Nanobody recognition of a SpoVT-AbrB domain-containing protein

An aspartate sits in a short loop between helices of the target, a SpoVT-AbrB domain-containing protein from Spirochaetota. A lysine and an asparagine share the loop, and the neighbouring helices offer isoleucine, leucine and methionine side chains. The binder is a nanobody. Every effect described here rests on a computed score for a modelled interface, so structures and outcomes alike are predictions rather than measurements.

Target sequence: MELSIIEIGNSKGIRIPKPILEQCNIKDNVTLSVENNSIVIKPIEKRGFSNTFENIPNMSDLDIQLMLRNVDITTLAISLAGANEDIKNKIFKNLSRNAYEMIVQRVKNIEENDAKNILIEMNRAKLLKVMD

Starting nanobody: QVQLAESGGGLVQAGGSLRLSCAASGRISEINVMGWFRQAPGKERDFVAGINLDDGSPYYADSVKGRFTITRDNYKNTLYLQMDSLKPEDTAVYYCKGFNEENYNDPEFNVWGQGTLVTVSS

Predicted starting complex, target first:
Amino acid sequence: MELSIIEIGNSKGIRIPKPILEQCNIKDNVTLSVENNSIVIKPIEKRGFSNTFENIPNMSDLDIQLMLRNVDITTLAISLAGANEDIKNKIFKNLSRNAYEMIVQRVKNIEENDAKNILIEMNRAKLLKVMD
Amino acid sequence: QVQLAESGGGLVQAGGSLRLSCAASGRISEINVMGWFRQAPGKERDFVAGINLDDGSPYYADSVKGRFTITRDNYKNTLYLQMDSLKPEDTAVYYCKGFNEENYNDPEFNVWGQGTLVTVSS
Repeated sequence: MELSIIEIGNSKGIRIPKPILEQCNIKDNVTLSVENNSIVIKPIEKRGFSNTFENIPNMSDLDIQLMLRNVDITTLAISLAGANEDIKNKIFKNLSRNAYEMIVQRVKNIEENDAKNILIEMNRAKLLKVMD
Repeated sequence: QVQLAESGGGLVQAGGSLRLSCAASGRISEINVMGWFRQAPGKERDFVAGINLDDGSPYYADSVKGRFTITRDNYKNTLYLQMDSLKPEDTAVYYCKGFNEENYNDPEFNVWGQGTLVTVSS
């Protein structure tokens, strides 16, 4: 199948036929990437796949760094209290030395707090919301 | 200072329901998280349910999900815990707690109620 390029302001587009969109389960939004000089268009993955705290070790380092730029250090530290080592290690490898040192001490303090359970749940929800 | 007063405890049969209240008074604007904790005889105080007062988001311990509902009345500054499908294991002294999430280690911004006893008979 051949498609024509369409001018859209300063960029270009293509009109994707409805049967192809249905075959690929593409609805409103897509991801776009480049592989081997080809443009790859994929449906948006379900939010639950990429948007759970337990999925953090499976995220790319780039996605982690984007998340970390948009969250304050207190939210991050509280979220890590009681987390598995693979979650902690994924986050820590993407932190500056100064941020790492500040967070390690704050994590210890939260684990000793009598309200830790609700604090942890609230801050993990805040952390995940940053990726929206 | 914030003061918390729990009420609504009592004796109930297994499978029954009970509604706890926690009235907050004083400098209430200094707390933005409230919750319920419980302590069974010989055990440490356990988290039950909590609520973020800023956005109303509730949080529950796994042992009470689907059975307990936390709500609030902003007019009365009162926190509620609706407890349904009660089990003997729910027998405990229930405590209300209020704190500020940004000052969670500061005693001035942390307050407990006196507790209310809930007894669930088989």

Numbering is sequential along each chain and follows no antibody scheme. At the outset, the nanobody's K97 forms a salt bridge with the target's aspartate, D114, while its F99 and Y104 lie against largely nonpolar surface. All substitutions are in the nanobody. Each mutant is made from and compared with the baseline, the best design so far.

1. N52A/F99N gives a predicted loss. In the starting design, N52 in CDR2 rests on target M122, and F99 in CDR3 covers target A115, I118 and L119. Both substitutions remove bulk from a nonpolar contact, which may explain the result, but the mutant has no reliable pose in which to check this.

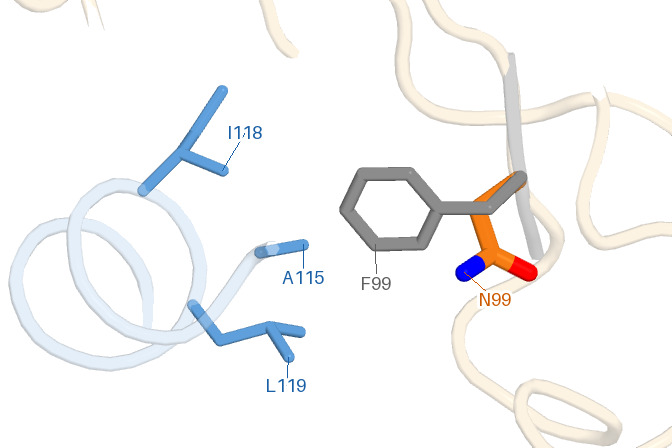
F99N near target A115, I118 and L119, with the mutant laid onto the earlier pose; in the close-ups, old side chains are gray, new ones orange and target residues blue. The close-ups each come from a single predicted structure, whose polar contacts are dashed; a bond that most other predictions lack is treated as absent in the text.

2. N105D/N110S leaves predicted binding essentially unchanged. In CDR3, the hydrogen bond from N105 to target N113 fades to a marginal contact with aspartate, and position 110 has no steady partner as either asparagine or serine. Framework residues F37 and W112 pick up contacts with target A115 and D114, respectively, perhaps offsetting the lost bond. The starting design remains the baseline.

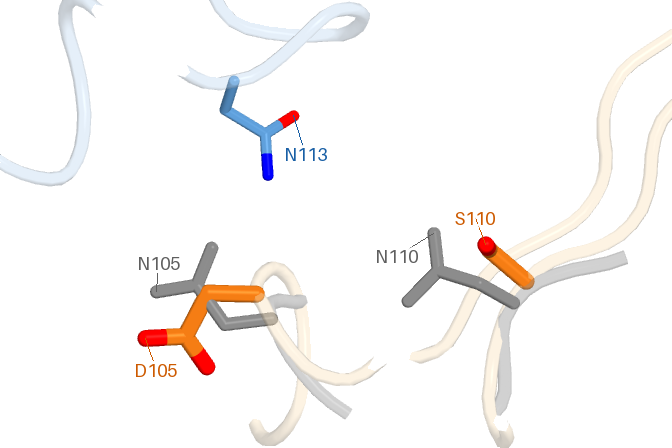
N105D/N110S beside target N113.

3. Y59H/Y104Q scores far below the baseline. Y59 in CDR2 normally lies on target E121 and M122. Y104 in CDR3 packs against target I78, I110 and L119 and bonds through its backbone to N113. Smaller, more polar side chains are plausibly poor substitutes on these surfaces, although the mutant's placement is too uncertain to show which substitution matters more.

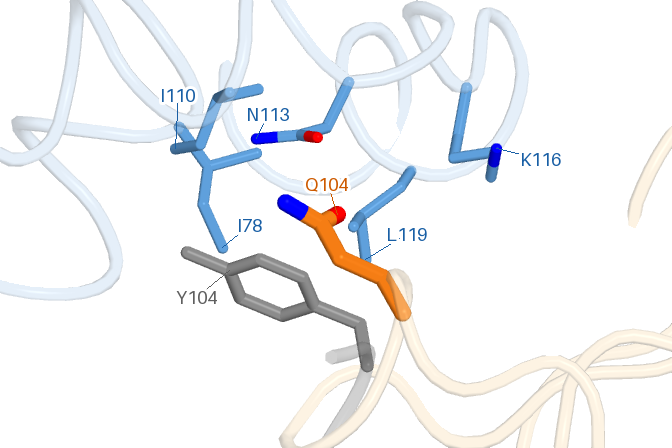
Y104Q among target I78, I110, N113, K116 and L119.

4. Y59M/K97F is expected to be a much weaker binder. Methionine replaces the ring that lies on target E121 and M122, and phenylalanine removes the positive charge that CDR3 presents to target D114. No dependable pose emerges. Leaving a carboxylate beside a nonpolar ring, without its counter-charge, is one likely cost.

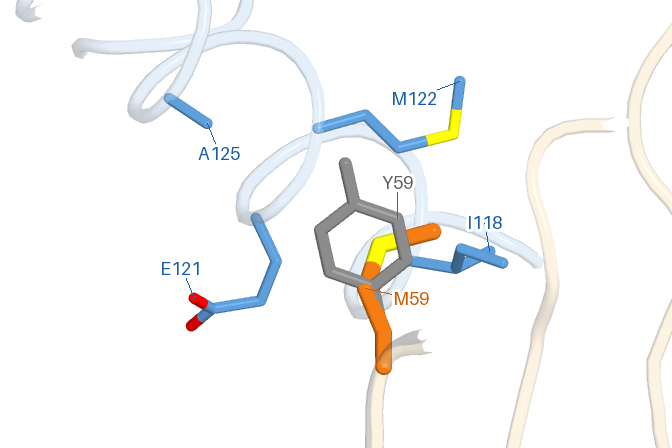
Y59M near target I118, E121, M122 and A125, with the mutant laid onto the earlier pose.

5. F99N/N110S produces a large predicted gain and becomes the baseline. Where F99 made only nonpolar contacts, N99 hydrogen-bonds to target D114 and the backbone of target I118, and packs against N117. S110 also bonds to D114, whereas N110 had no steady partner. The nanobody shifts: framework F47 leaves target N117 and I118, while framework F37 and E44 meet target K116, the latter through a salt bridge. Small polar side chains appear to suit the loop's exposed hydrogen-bonding groups. Each substitution has appeared before in another pairing without benefit, so the gain may depend on having both.

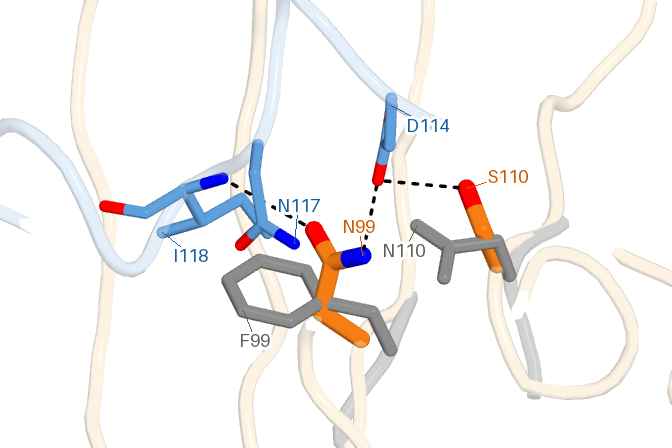
F99N/N110S with target D114, N117 and I118, the old binder laid onto the new pose.

6. E101P/Y104P is far inferior to the new baseline by the score. Proline at CDR3 position 101 keeps the contact with target L119 but gives up the salt bridge to target K126. P104 retains the backbone bond, which in this pose goes to target N117, and touches L119, but loses the tyrosine's packing on target T74, I78 and I110. Lost charge pairing, lost nonpolar contact and a more constrained CDR3 could all contribute.

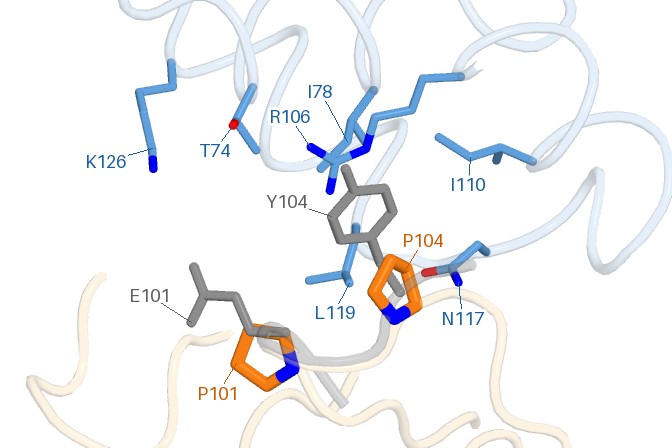
E101P/Y104P with target T74, I78, R106, I110, N117, L119 and K126.

7. K97P/N99H brings a large predicted loss. In the baseline, K97 pairs with target D114, bonds to the backbone of K116 and packs on I118, while N99 supplies further hydrogen bonds nearby. Proline cannot replace the lysine's charged amino group, and histidine presents its polar atoms differently from asparagine. The mutant cannot be placed with confidence, so disruption of this network is an inference.

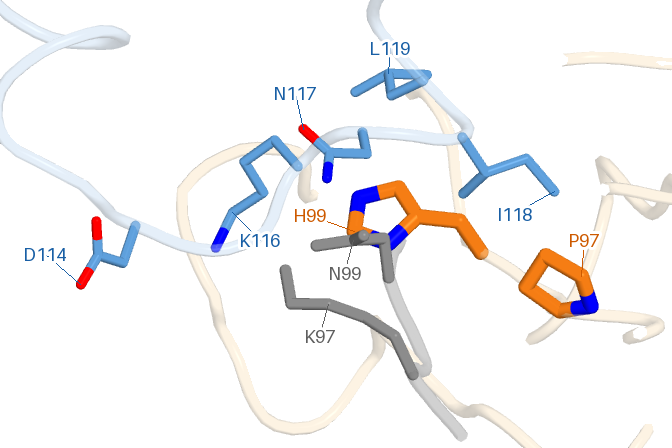
K97P/N99H near target D114, K116, N117, I118 and L119.

8. With I51W/K97Q, predicted binding is reduced. I51 in CDR2 has no steady target contact, and tryptophan there only grazes target M122. Q97 packs on target N117 and I118 and bonds to the I118 backbone, but a neutral amide cannot form the salt bridge to D114. The bonds from nanobody N99 to target D114 and from the backbone of nanobody R45 to target K116 also disappear, suggesting that the lysine helps hold its neighbours in position.

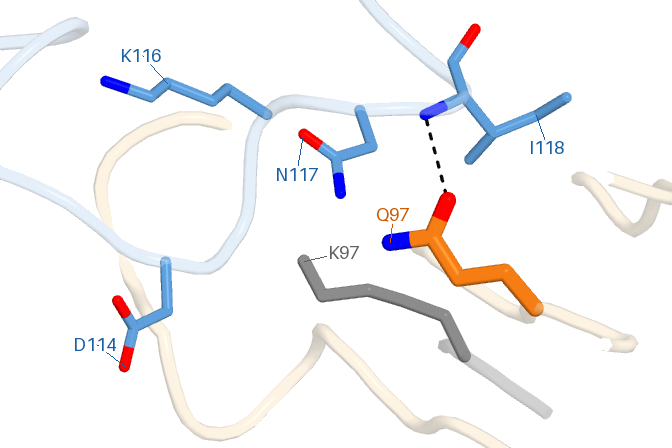
K97Q with target D114, K116, N117 and I118.

9. Y104Q/P107R scores far below the baseline. Q104 keeps the backbone bond to target N117 and the contact with I78, but no longer reaches T74 or I110. In CDR3, R107 packs on target N113 as proline did and adds hydrogen bonds to the backbone of target E112 and N113. These additions evidently do not make up for the costs, which may include the missing aromatic ring and the lost rigidity of proline.

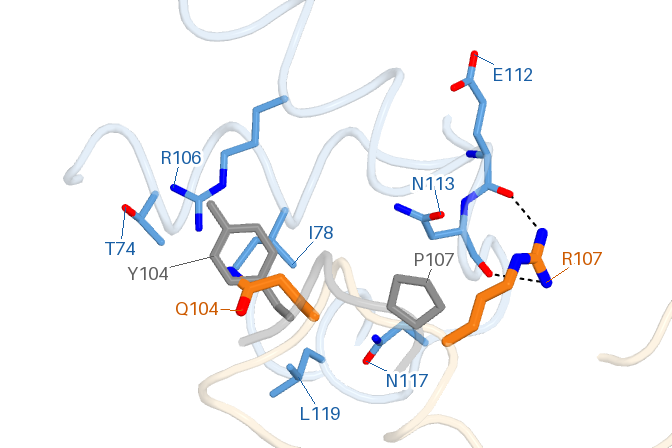
Y104Q/P107R with target T74, I78, R106, E112, N113, N117 and L119.

10. Y59H/Y104P is expected to be a weaker binder. H59 still touches target M122 but loses the tyrosine's contact with A125. P104 keeps target I78 and the backbone bond to N117 while losing T74 and I110, although nanobody N105 now touches target I110. Both smaller side chains cover less of the helices, a plausible reason for the decline.

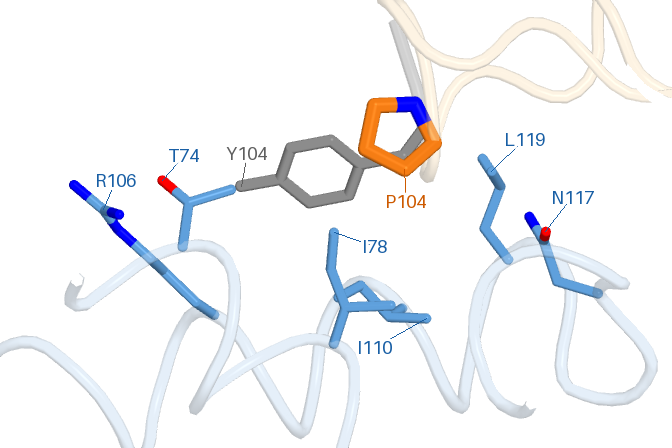
Y104P with target T74, I78, R106, I110, N117 and L119.

11. I51R/N105D is superior by the score, and both substitutions enter the baseline. R51, like the isoleucine, has no steady target contact. D105 preserves the backbone bond to target N113 and adds packing on target N109 and I110. Nearby, nanobody N99 gains a hydrogen bond to target N117 and contact with L119, and F37 also reaches N117. N105D brought no gain in mutant 2, so any benefit may depend on the shifted pose, and a contribution from R51 cannot be excluded.

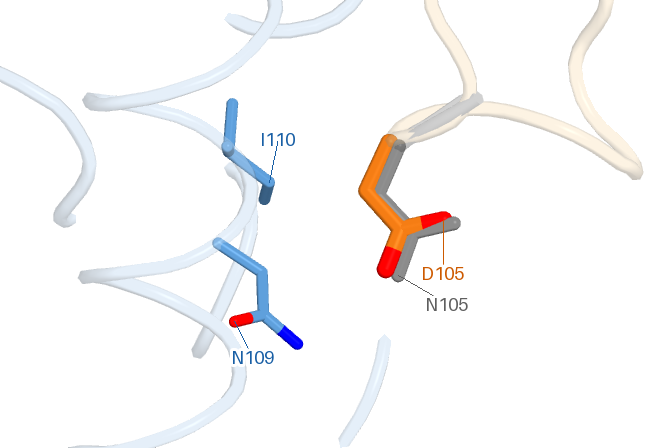
N105D beside target N109 and I110.

12. N99F/S110G sharply reduces predicted binding. F99 packs on target A115 and L119 but cannot make the asparagine's hydrogen bonds to D114, N117 and the I118 backbone. G110 lacks the hydroxyl that bonded to target D114. The pose shifts, and nanobody F37 trades target K116, N117 and I118 for A115. This partial return to the starting contacts supports the idea that the polar pair stabilizes the newer pose.

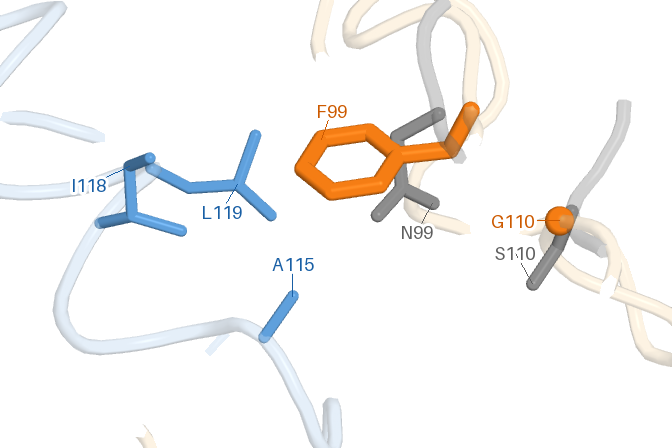
N99F/S110G with target A115, I118 and L119, the old binder laid onto the new pose.

13. N99Q/S110R gives a predicted loss. Glutamine, one methylene longer than asparagine, keeps the bonds to target N117 and the I118 backbone but loses the one to D114. R110 replaces the serine's hydrogen bond to D114 with a salt bridge. Meanwhile, nanobody Y104 loses its backbone bond to target N117, and D105 leaves target N109 and I110. The longer side chains may displace the rest of CDR3, outweighing the added charge pair.

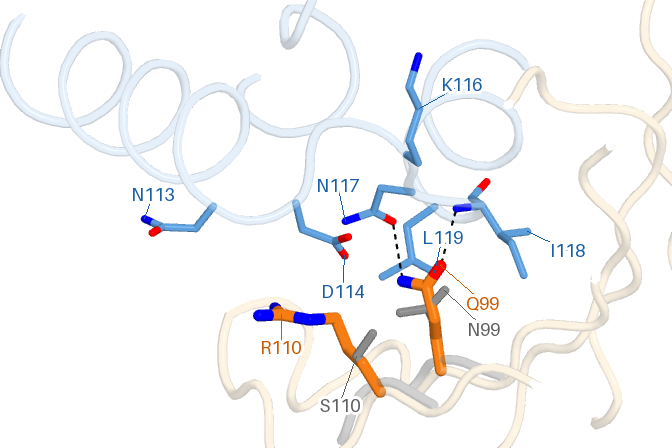
N99Q/S110R with target N113, D114, K116, N117, I118 and L119, the old binder laid onto the new pose.

14. Y59F/P107L is expected to bind much more weakly. Without the hydroxyl, F59 keeps target M122 but exchanges A125 for I118 and E121. L107 retains target N113 and also touches D114. Nanobody K97 loses its packing on target I118 and F37 leaves N117, though other contacts form. These exchanges do not readily explain so large an effect; removing proline may loosen CDR3.

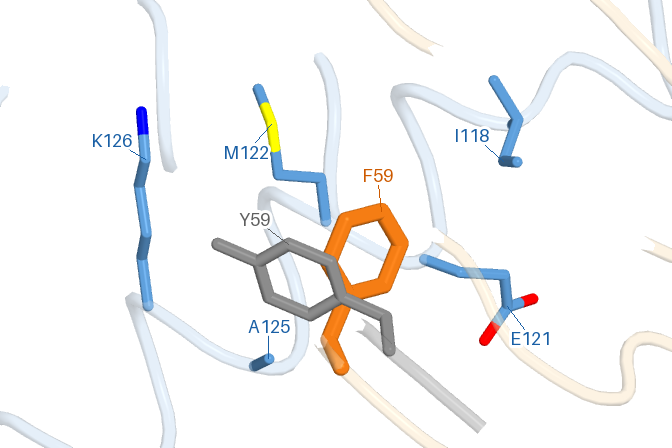
Y59F with target I118, E121, M122, A125 and K126.

15. N99F/D105N scores far below the baseline. F99 returns to target A115, I118 and L119, giving up the asparagine's hydrogen bonds, and N105 only brushes target N109 and N113. The pose shifts, with nanobody F47 back on target N117 and I118 and F37 away from K116. Because S110 is still present, the serine alone appears insufficient to hold the newer pose.

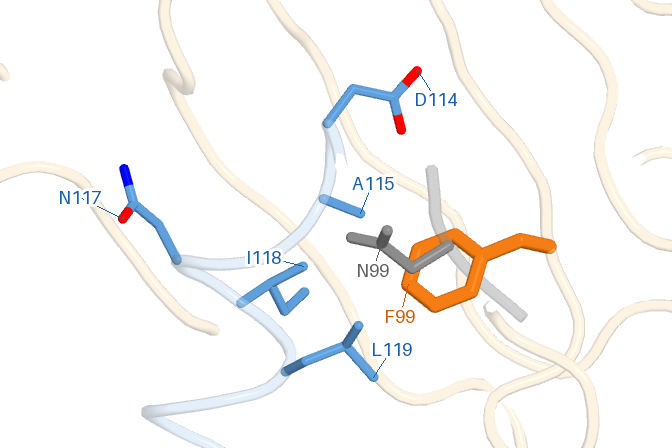
N99F with target D114, A115, N117, I118 and L119.

16. N100Y/Y104V results in a large predicted loss. N100 in CDR3 has only a glancing contact with target L119, and tyrosine adds considerable bulk there. Valine is nonpolar but probably too short to span target T74, I78 and I110 as Y104 does. With no trustworthy pose, crowding at one position cannot be distinguished from lost packing at the other.

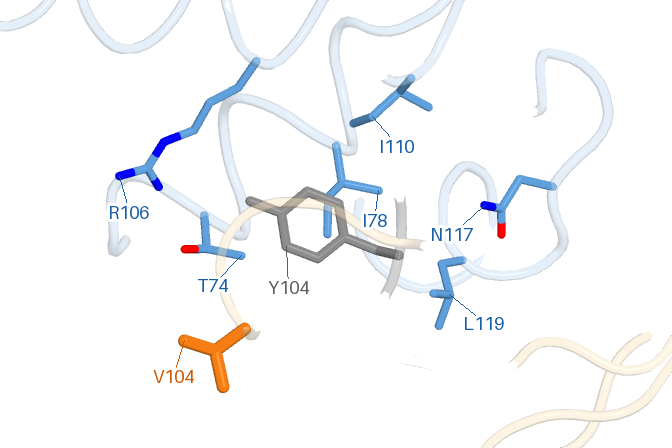
Y104V near target T74, I78, R106, I110, N117 and L119, with the mutant laid onto the earlier pose.

17. Y59N/K97R is far inferior by the score. R97 reproduces the lysine's salt bridge to target D114, its bond to the K116 backbone and its packing on I118. N59, however, scarcely reaches target E121 and M122, and nanobody V33 and N52 also lose M122. The contacts point to an uncovered methionine as the likelier cause, although arginine is not tested alone.

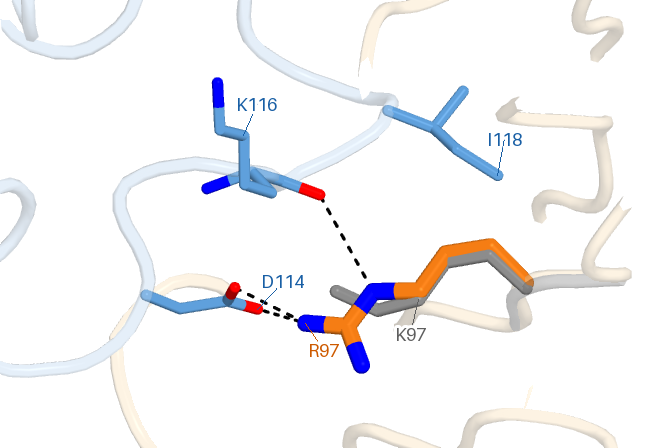
K97R with target D114, K116 and I118, the old binder laid onto the new pose.

The best design overall is mutant 11, which carries I51R/F99N/N105D/N110S relative to the start. It scores far above the starting nanobody, and its modelled interface is of moderate confidence.

Final nanobody: QVQLAESGGGLVQAGGSLRLSCAASGRISEINVMGWFRQAPGKERDFVAGRNLDDGSPYYADSVKGRFTITRDNYKNTLYLQMDSLKPEDTAVYYCKGNNEENYDDPEFSVWGQGTLVTVSS

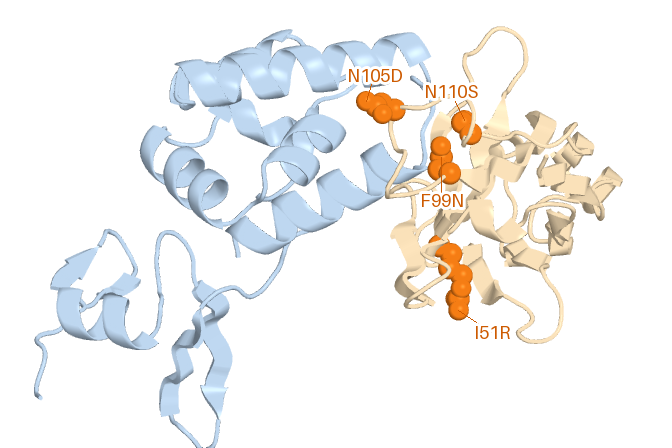
The final complex, with the target pale blue, the nanobody pale orange and the side chains that differ from the start as orange spheres.

The predictions favor a binder that meets the target's D114 loop with well-fitted polar groups: lysine at 97 for the salt bridge, and asparagine at 99 with serine at 110 for short hydrogen bonds. The framework supports this arrangement, with F37, E44, R45 and W112 gathered around target K116. On the helices, the predictions favor broad packing, with Y104 across target T74, I78 and I110, and V33, N52 and Y59 around target M122. Aspartate at 105 and proline at 107 suit the stretch from target N109 to N113, while R51 has no evident interface role.

Since substitutions come in pairs, the evidence for any single position is indirect. It nonetheless argues against removing the charge at 97, placing larger residues at 99, or replacing S110, P107 or either interface tyrosine. An added hydrogen bond or salt bridge is not enough to improve predicted binding when the surrounding packing is lost.